The target is [ribosomal protein bS18]-alanine N-acetyltransferase from Thermodesulfobacteriota.

Target sequence: MTVDDMEEVLSIERDSFPAPWSEGMFLQELYSTMSCNLVAKIEEKEGKKIAGYMNFWIAAGEAHLHNIAVRKDLRRTGVASKLVTEMIRLSCAKGAVWATLEVRRSNEGARNLYEKLGFVVRGIRPLYYSDPREDALIMWACLEECLKKIPHE

Starting minibinder: RPRVERVRFTVSPELLSTRALRKRAGNRIYRELRRRFGGLSLSDALIQLIQAIDGREPDIEIDVTSHEPLQ

The two are predicted to dock like this:
Amino acid sequence: MTVDDMEEVLSIERDSFPAPWSEGMFLQELYSTMSCNLVAKIEEKEGKKIAGYMNFWIAAGEAHLHNIAVRKDLRRTGVASKLVTEMIRLSCAKGAVWATLEVRRSNEGARNLYEKLGFVVRGIRPLYYSDPREDALIMWACLEECLKKIPHE
Amino acid sequence: RPRVERVRFTVSPELLSTRALRKRAGNRIYRELRRRFGGLSLSDALIQLIQAIDGREPDIEIDVTSHEPLQ
């Protein structure tokens, strides 16, 4: 992810979340000491366009998924799975053992995706999310075991 | 009930002067948080730590919030 990606990233972010990150928040993430910032691109007639993006941190052997979104017309086409898979590969290459994330309790699609990739619900943060107020599920994965589930290319 | 424990760290300003030094300081502090709080999710604590490190704040306060196990 670079500054040149911001227009497309912000458009997707605003379509994806009731409380979207600002441009300033994304720029701060790009300068952040511990962050990894990914984009997934798709070939279109106008050239390559952003299909989705992800922001995550690696700290002391743990990868923390912070933000992920996919362009509305490309949801359920495997873009999020590819982004999470790349986080797993990069985090393992950087020596991480575990990955963790929070997800809205009601977000069954995201939960099913993470479970297929080896994440397991390990806890709950009551009323963690605003707009609307909702519990967060805390999910963890052992990255080495996740790699066993990812097809070799 | 979630409980909040406030943890404080002081980092020499020189250890915040470069990206590499900030990364090393952040990893050291996060390793200590993991040691103190075991298997607790530290995602919110990590947000606070990253903000403090990127802001080059030598006096770092982190609120660690407990979470409930899955039923």

All structures and effects described here were computed, and none was measured experimentally.

## Step 1

Y30->R + D54->R + L70->H changed three contact sites. Binder Y30 lay against target A59, A60 and E62 and hydrogen-bonded to E62 and H64, D54 hydrogen-bonded to target S32 and T33, and L70 touched target V121 and I124.

Predicted binding was weaker, so the starting design remained the reference. The variant could not be placed reliably, and no single substitution can be blamed.

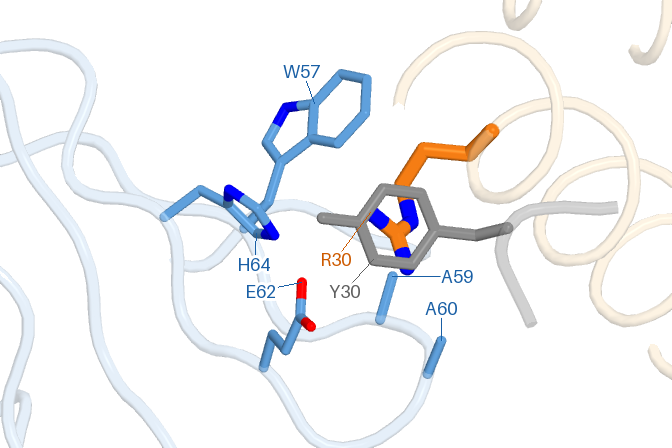
Y30->R near target A59, A60, E62 and H64, with the old side chain gray, the new one orange and the target blue. The close-ups each come from a single predicted structure, whose polar contacts are dashed; the text follows the consensus of the predictions, so the two can differ.

## Step 2

L46->V shortened a helix 3 residue nestled against target W57, A59 and H64.

This was predicted to be deleterious, and the binding mode became uncertain. Valine probably fills this patch less well and is also less suited to a helix.

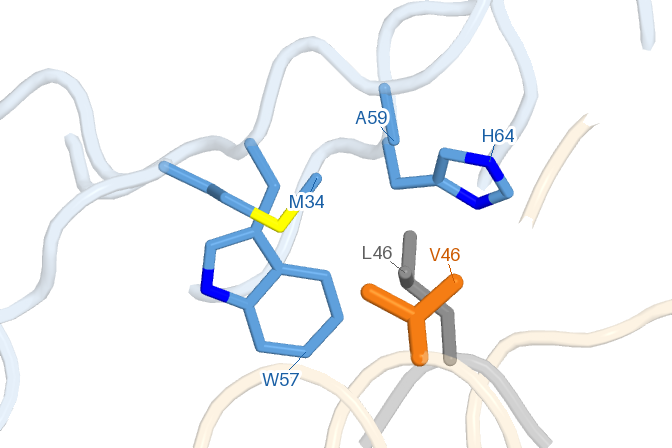
L46->V beside target W57, A59 and H64.

## Step 3

G26->F + S43->T + D54->S altered a glycine grazing target M34, a serine hydrogen-bonded to target E102, and the aspartate engaging target S32 and T33.

The variant ranked worse and had no dependable placement. Crowding at binder position 26 or lost hydrogen bonds at 54 could be responsible.

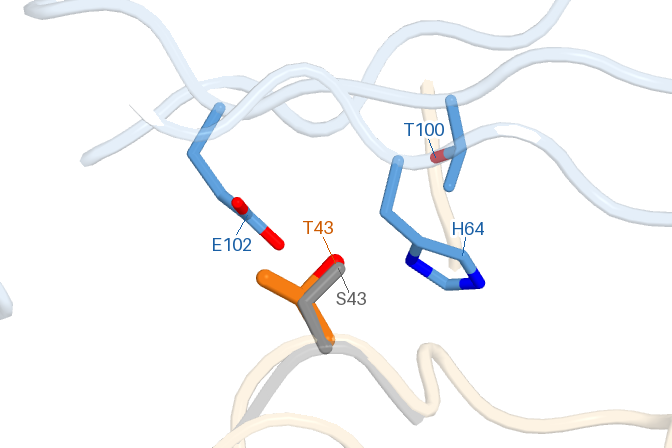
S43->T overlaid on the reference pose, near target H64, T100 and E102.

## Step 4

I47->R replaced a helix 3 residue resting against target W57 and H66.

Predicted binding was much stronger, and this design became the reference. Arginine kept only the W57 contact, while binder H67 and L70 gained contacts with target R125 and R122, respectively. Its long, cationic side chain may suit the tryptophan ring, and better seating of the binder's tail may also have helped.

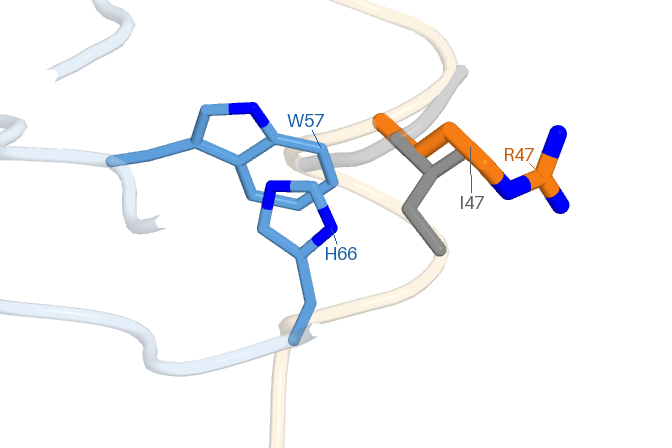
I47->R beside target W57 and H66.

## Step 5

In S41->P + I53->L, the loop serine had hydrogen-bonded to target R125 and touched I138, while the isoleucine had only brushed target T33.

The pair ranked far worse, leaving the pose unresolved. Proline lacks both a hydroxyl and a backbone NH, a plausible cause, although it was not tested alone.

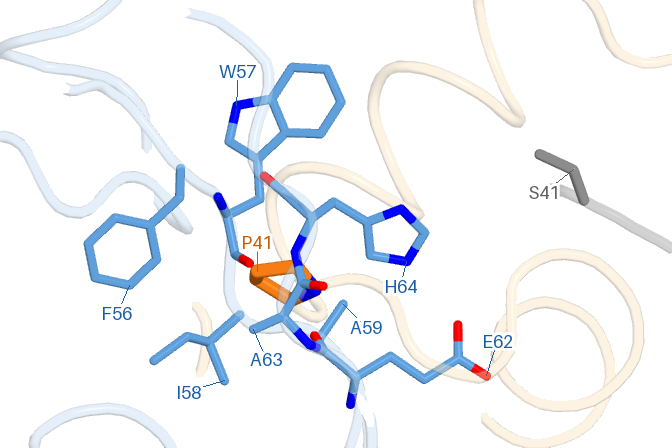
S41->P overlaid on the reference pose, with target W57, E62 and H64.

## Step 6

L46->W enlarged the leucine lying against target W57, A59 and H64.

It was predicted to destabilize the complex greatly, and no trustworthy pose emerged. Since valine also fared poorly, the site seems to need something of leucine's size and shape.

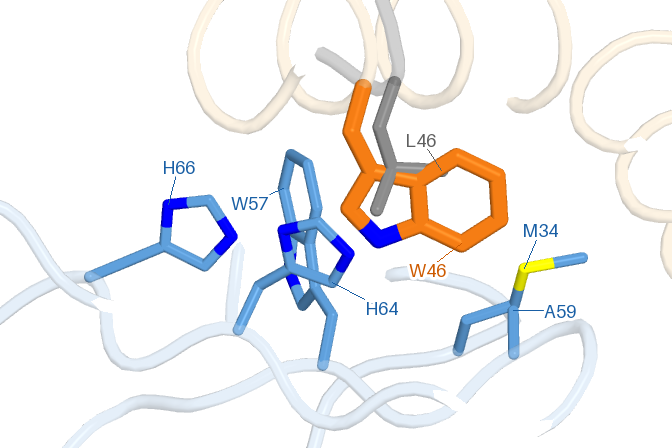
L46->W among target M34, W57, A59 and H64.

## Step 7

S12->A + R47->L changed a loop serine with no persistent target contact and the arginine against target W57.

Predicted binding was weaker. Leucine still touched W57, and binder D44 gained contact with target Y128. Losing arginine is the likelier cause, consistent with its advantage over isoleucine.

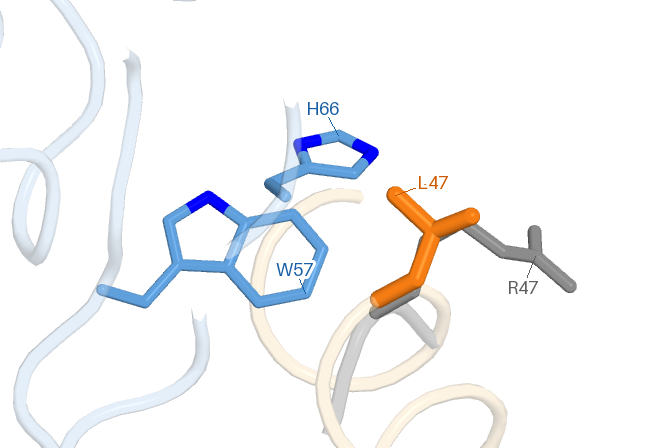
R47->L beside target W57 and H66.

## Step 8

I53->H + E68->V replaced the isoleucine skimming target T33 and a tail glutamate that touched target P126 and formed a backbone-to-backbone hydrogen bond with I124.

The combination was predicted to be strongly deleterious, with no reliable pose. Valine can make the same backbone bond, so the contacts offer no clear explanation.

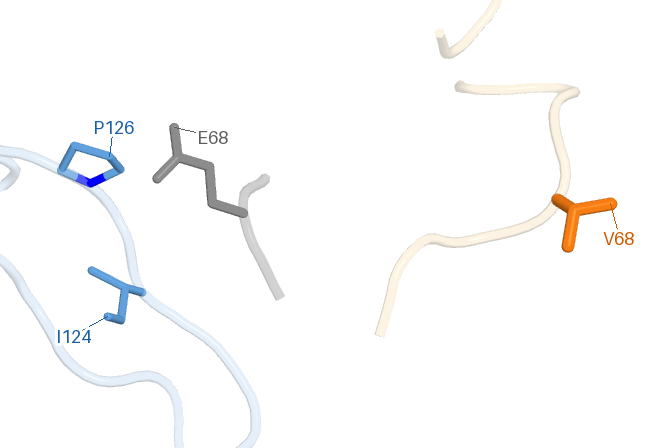
E68->V overlaid on the reference pose, near target I124 and P126.

## Step 9

R34->L + L42->P + D44->E involved two salt bridges, binder R34 with target E62 and binder D44 with target R125. L42 had lightly touched target H64.

The variant ranked far worse. L34 and P42 touched target E62 and H64, respectively, and E44 only grazed target Y128. Both salt bridges vanished, as did the tail's backbone bond to target I124, probably outweighing gains such as a hydrogen bond from binder R22 to target T33.

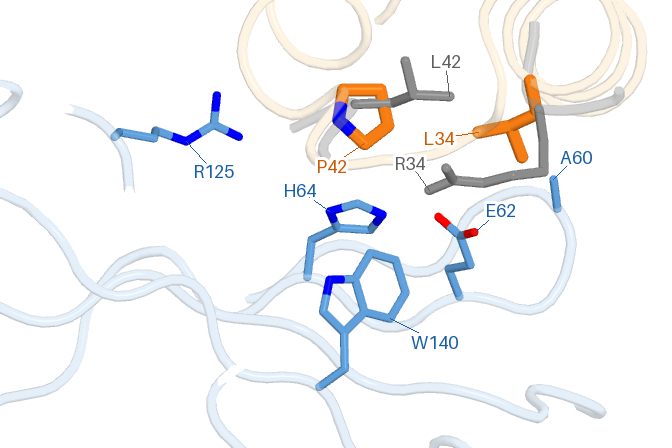
R34->L and L42->P with target E62, H64 and R125.

## Step 10

K23->E + S43->T + G55->A changed a lysine against target T33, the serine bonded to target E102, and a helix 3 glycine without a regular partner.

The set was predicted to strengthen binding and was carried forward. T43 touched and hydrogen-bonded to target H64, E23 brushed target T33 and M34, and A55 stayed free. Binder N27 also gained contact with target M34. Threonine's methyl may improve the fit and alanine may steady the helix, but the credit cannot be divided. S43->T had also been in step 3, with different companions.

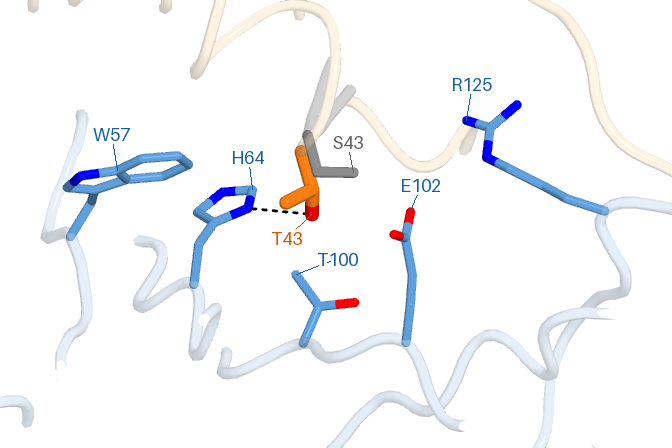
S43->T near target W57, H64 and E102.

## Step 11

T10->S + D59->E affected two binder strand residues that made no lasting target contact.

The pair was predicted to be neutral and was not kept. Neither new residue engaged the target, as might be expected for conservative changes outside the interface.

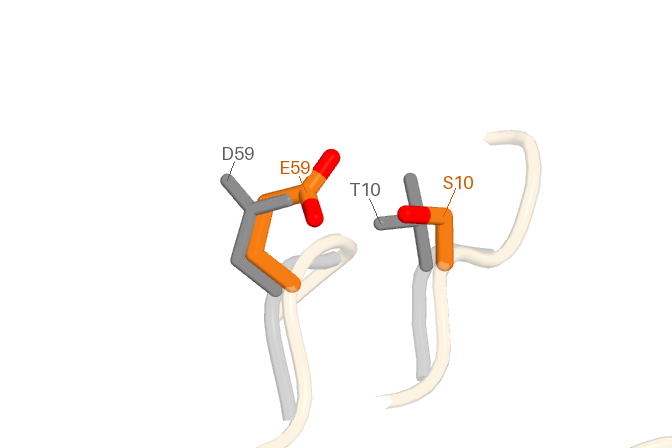
T10->S and D59->E, with no target residue close enough to draw.

## Step 12

R47->E + A55->R + P69->A replaced the arginine on target W57, the unengaged alanine, and a tail proline grazing target R122 and G123.

Predicted binding was much weaker. E47 still touched W57, while R55 and A69 had no steady partners. Binder D44 regained its salt bridge to target R125, but the backbone bonds from binder T65 and S66 to R125 were lost. Charge reversal at 47 is a reasonable suspect, since an anion suits an aromatic face poorly.

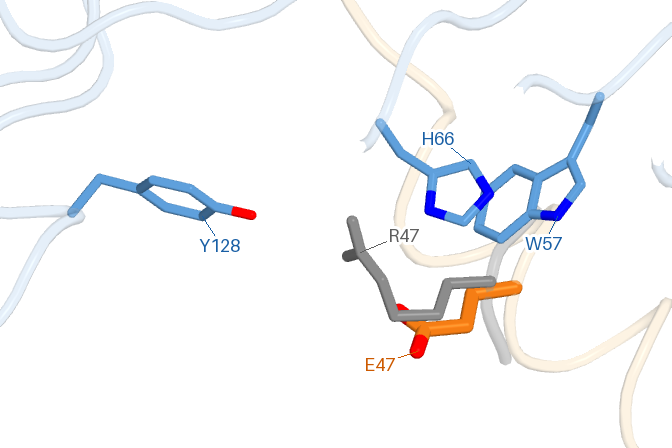
R47->E with target W57, H66 and Y128.

## Step 13

T10->S + P69->Q paired the strand threonine, still outside the interface, with the proline at the edge of target R122 and G123.

This ranked better and became the reference. S10 remained free and Q69 made only light contact, but binder Q71 gained a hydrogen bond to target R122. Binder S66 lost its bond to target R125, and L70 left target V121. With T10->S part of a neutral pair earlier, removing proline probably helped by letting the tail settle differently.

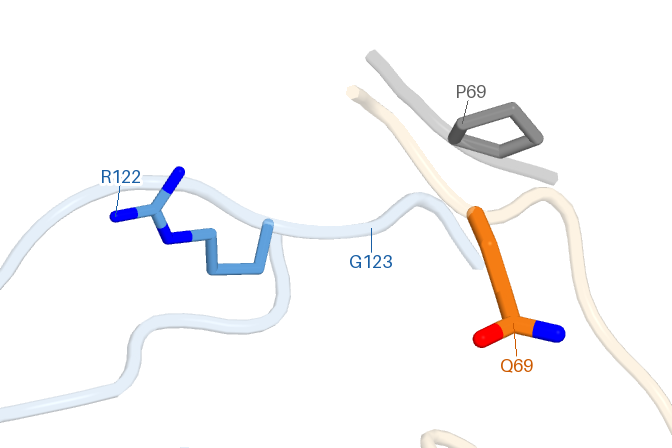
P69->Q beside target R122 and G123.

## Step 14

E23->T + R34->F + E68->I altered the glutamate brushing target T33 and M34, the arginine paired with target E62, and the tail residue backbone-bonded to target I124.

These were predicted to weaken binding sharply, and the pose was uncertain. Phenylalanine cannot form the salt bridge, though the other substitutions may have contributed.

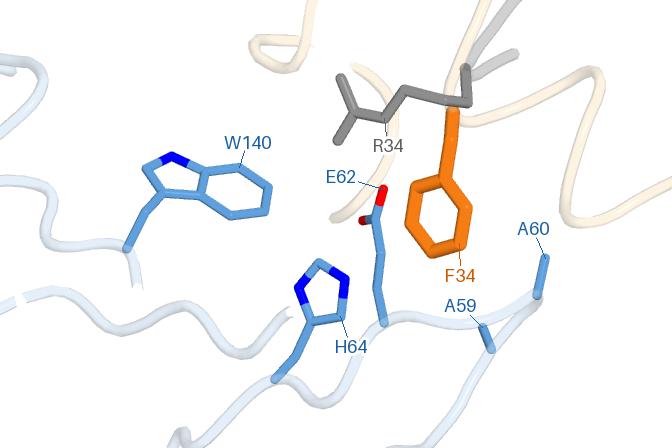
R34->F overlaid on the reference pose, near target A60, E62 and W140.

## Step 15

E23->K + R34->N + E68->Q revisited the same positions, facing target T33 and M34, E62, and I124, respectively.

The variant ranked far worse. K23 touched target T33, Q68 kept the backbone bond, and N34 made only a hydrogen bond to target E62. Despite new contacts elsewhere, binder Y30 lost its packing against target A60 and E62, and binder N27 left target M34, suggesting that helix 2 sat less snugly.

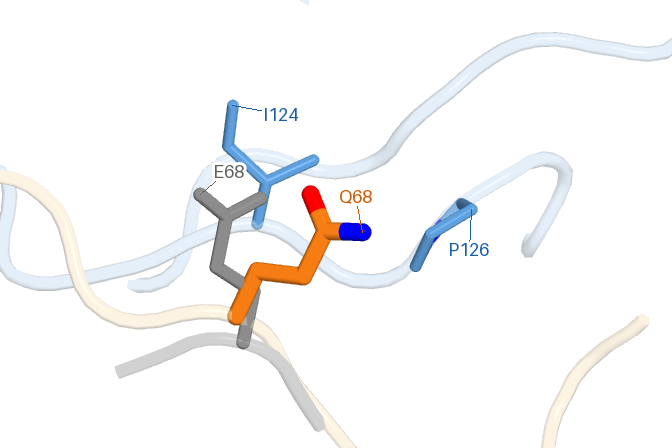
E68->Q beside target I124 and P126.

## Step 16

R34->K exchanged the cation in the salt bridge to target E62.

It was predicted to be deleterious. Lysine kept the bridge and even added a hydrogen bond to the backbone of target A60, so the contacts do not explain the loss. Arginine's broad guanidinium group may simply pair better with this carboxylate.

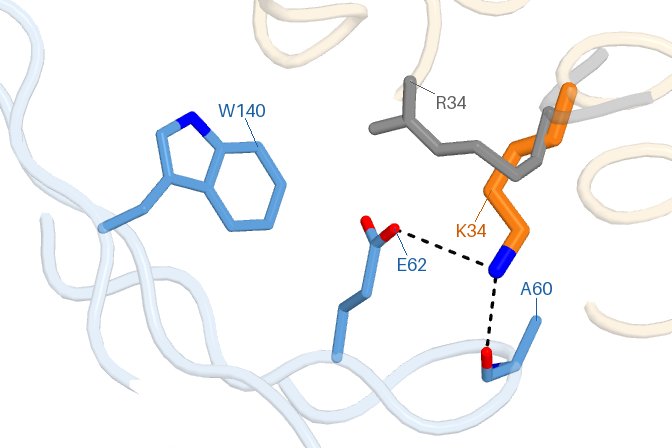
R34->K with target A60, E62 and W140.

## Step 17

In D44->Y + E68->Q, the aspartate had hydrogen-bonded to target Y128 while sitting near the like-charged target E102. The glutamate had lain against target I124, bonded through its backbone.

Predicted binding was far weaker. Y44 made no steady contact, Q68 kept only the backbone bond, and binder Q71 lost its bond to target R122. Any relief of charge repulsion was apparently too small to compensate.

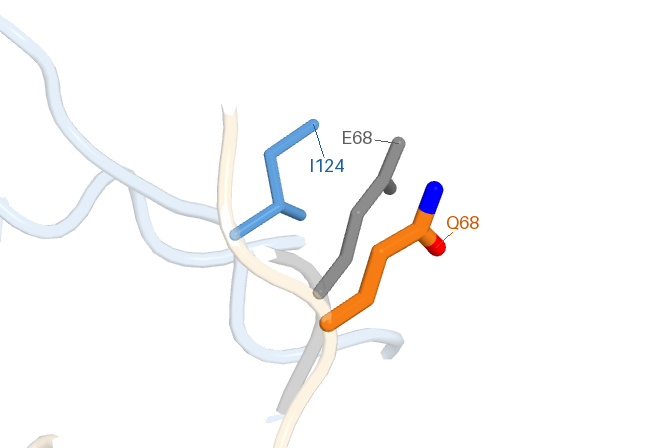
E68->Q beside target I124.

## Step 18

N27->A trimmed a helix 2 residue that touched target M34 and hydrogen-bonded to the backbone of target A60.

This was predicted to destabilize the complex markedly. Alanine only grazed M34 and had no side-chain bond to A60, and binder Q71 again lost its bond to target R122. The asparagine probably anchors helix 2.

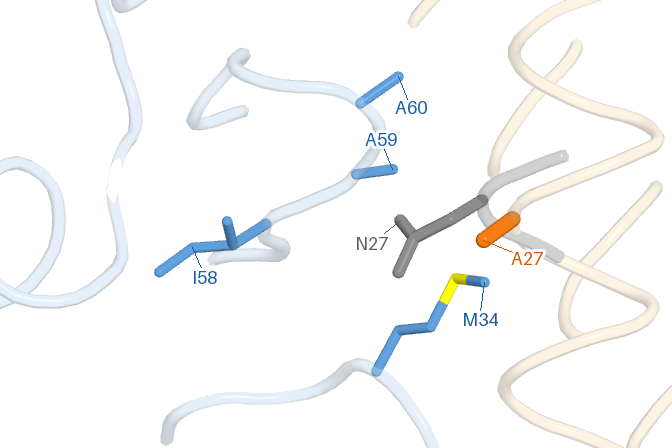
N27->A with target M34, A59 and A60.

## What the predictions favor

The best design came from step 13 and carried T10->S + K23->E + S43->T + I47->R + G55->A + P69->Q. It ranked far better than the start, with a confidently predicted interface.

Final sequence: RPRVERVRFSVSPELLSTRALRERAGNRIYRELRRRFGGLSLTDALRQLIQAIDAREPDIEIDVTSHEQLQ

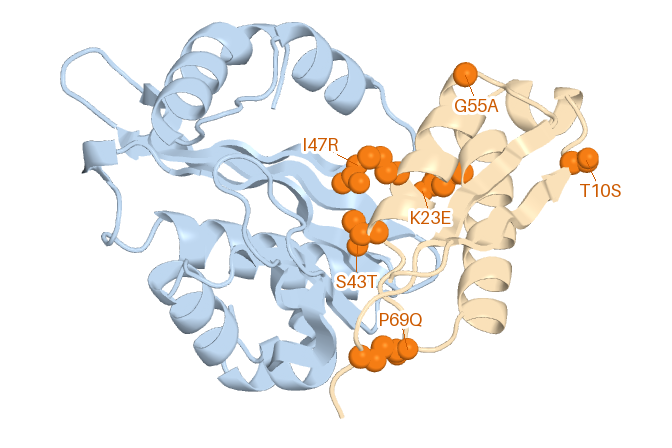
The final complex, with the target pale blue, the binder pale orange and side chains differing from the start as orange spheres.

Single substitutions gave the clearest preferences. The predictions favor binder leucine at 46 against target W57, A59 and H64, arginine at 47 on target W57, asparagine at 27 for the target A60 backbone, and arginine at 34 opposite target E62.

Other preferences rest on grouped changes or contacts alone. These are binder Y30 and T43 as hydrogen-bonding partners for target H64, hydrophobic I50 against target M34 and W57, and polar S41, D44 and D54 facing target R125, Y128 and the S32–T33 loop, respectively. The tail appears to benefit from lying along target R122 to R125, with backbone bonds from binder E68 and L70 and no proline at 69.

The predictions argue against shrinking or enlarging binder L46, truncating N27, or replacing R34, even with lysine. More tentatively, they disfavor leucine or glutamate at 47, proline at 41 or 42, and replacing D44, D54 or E68.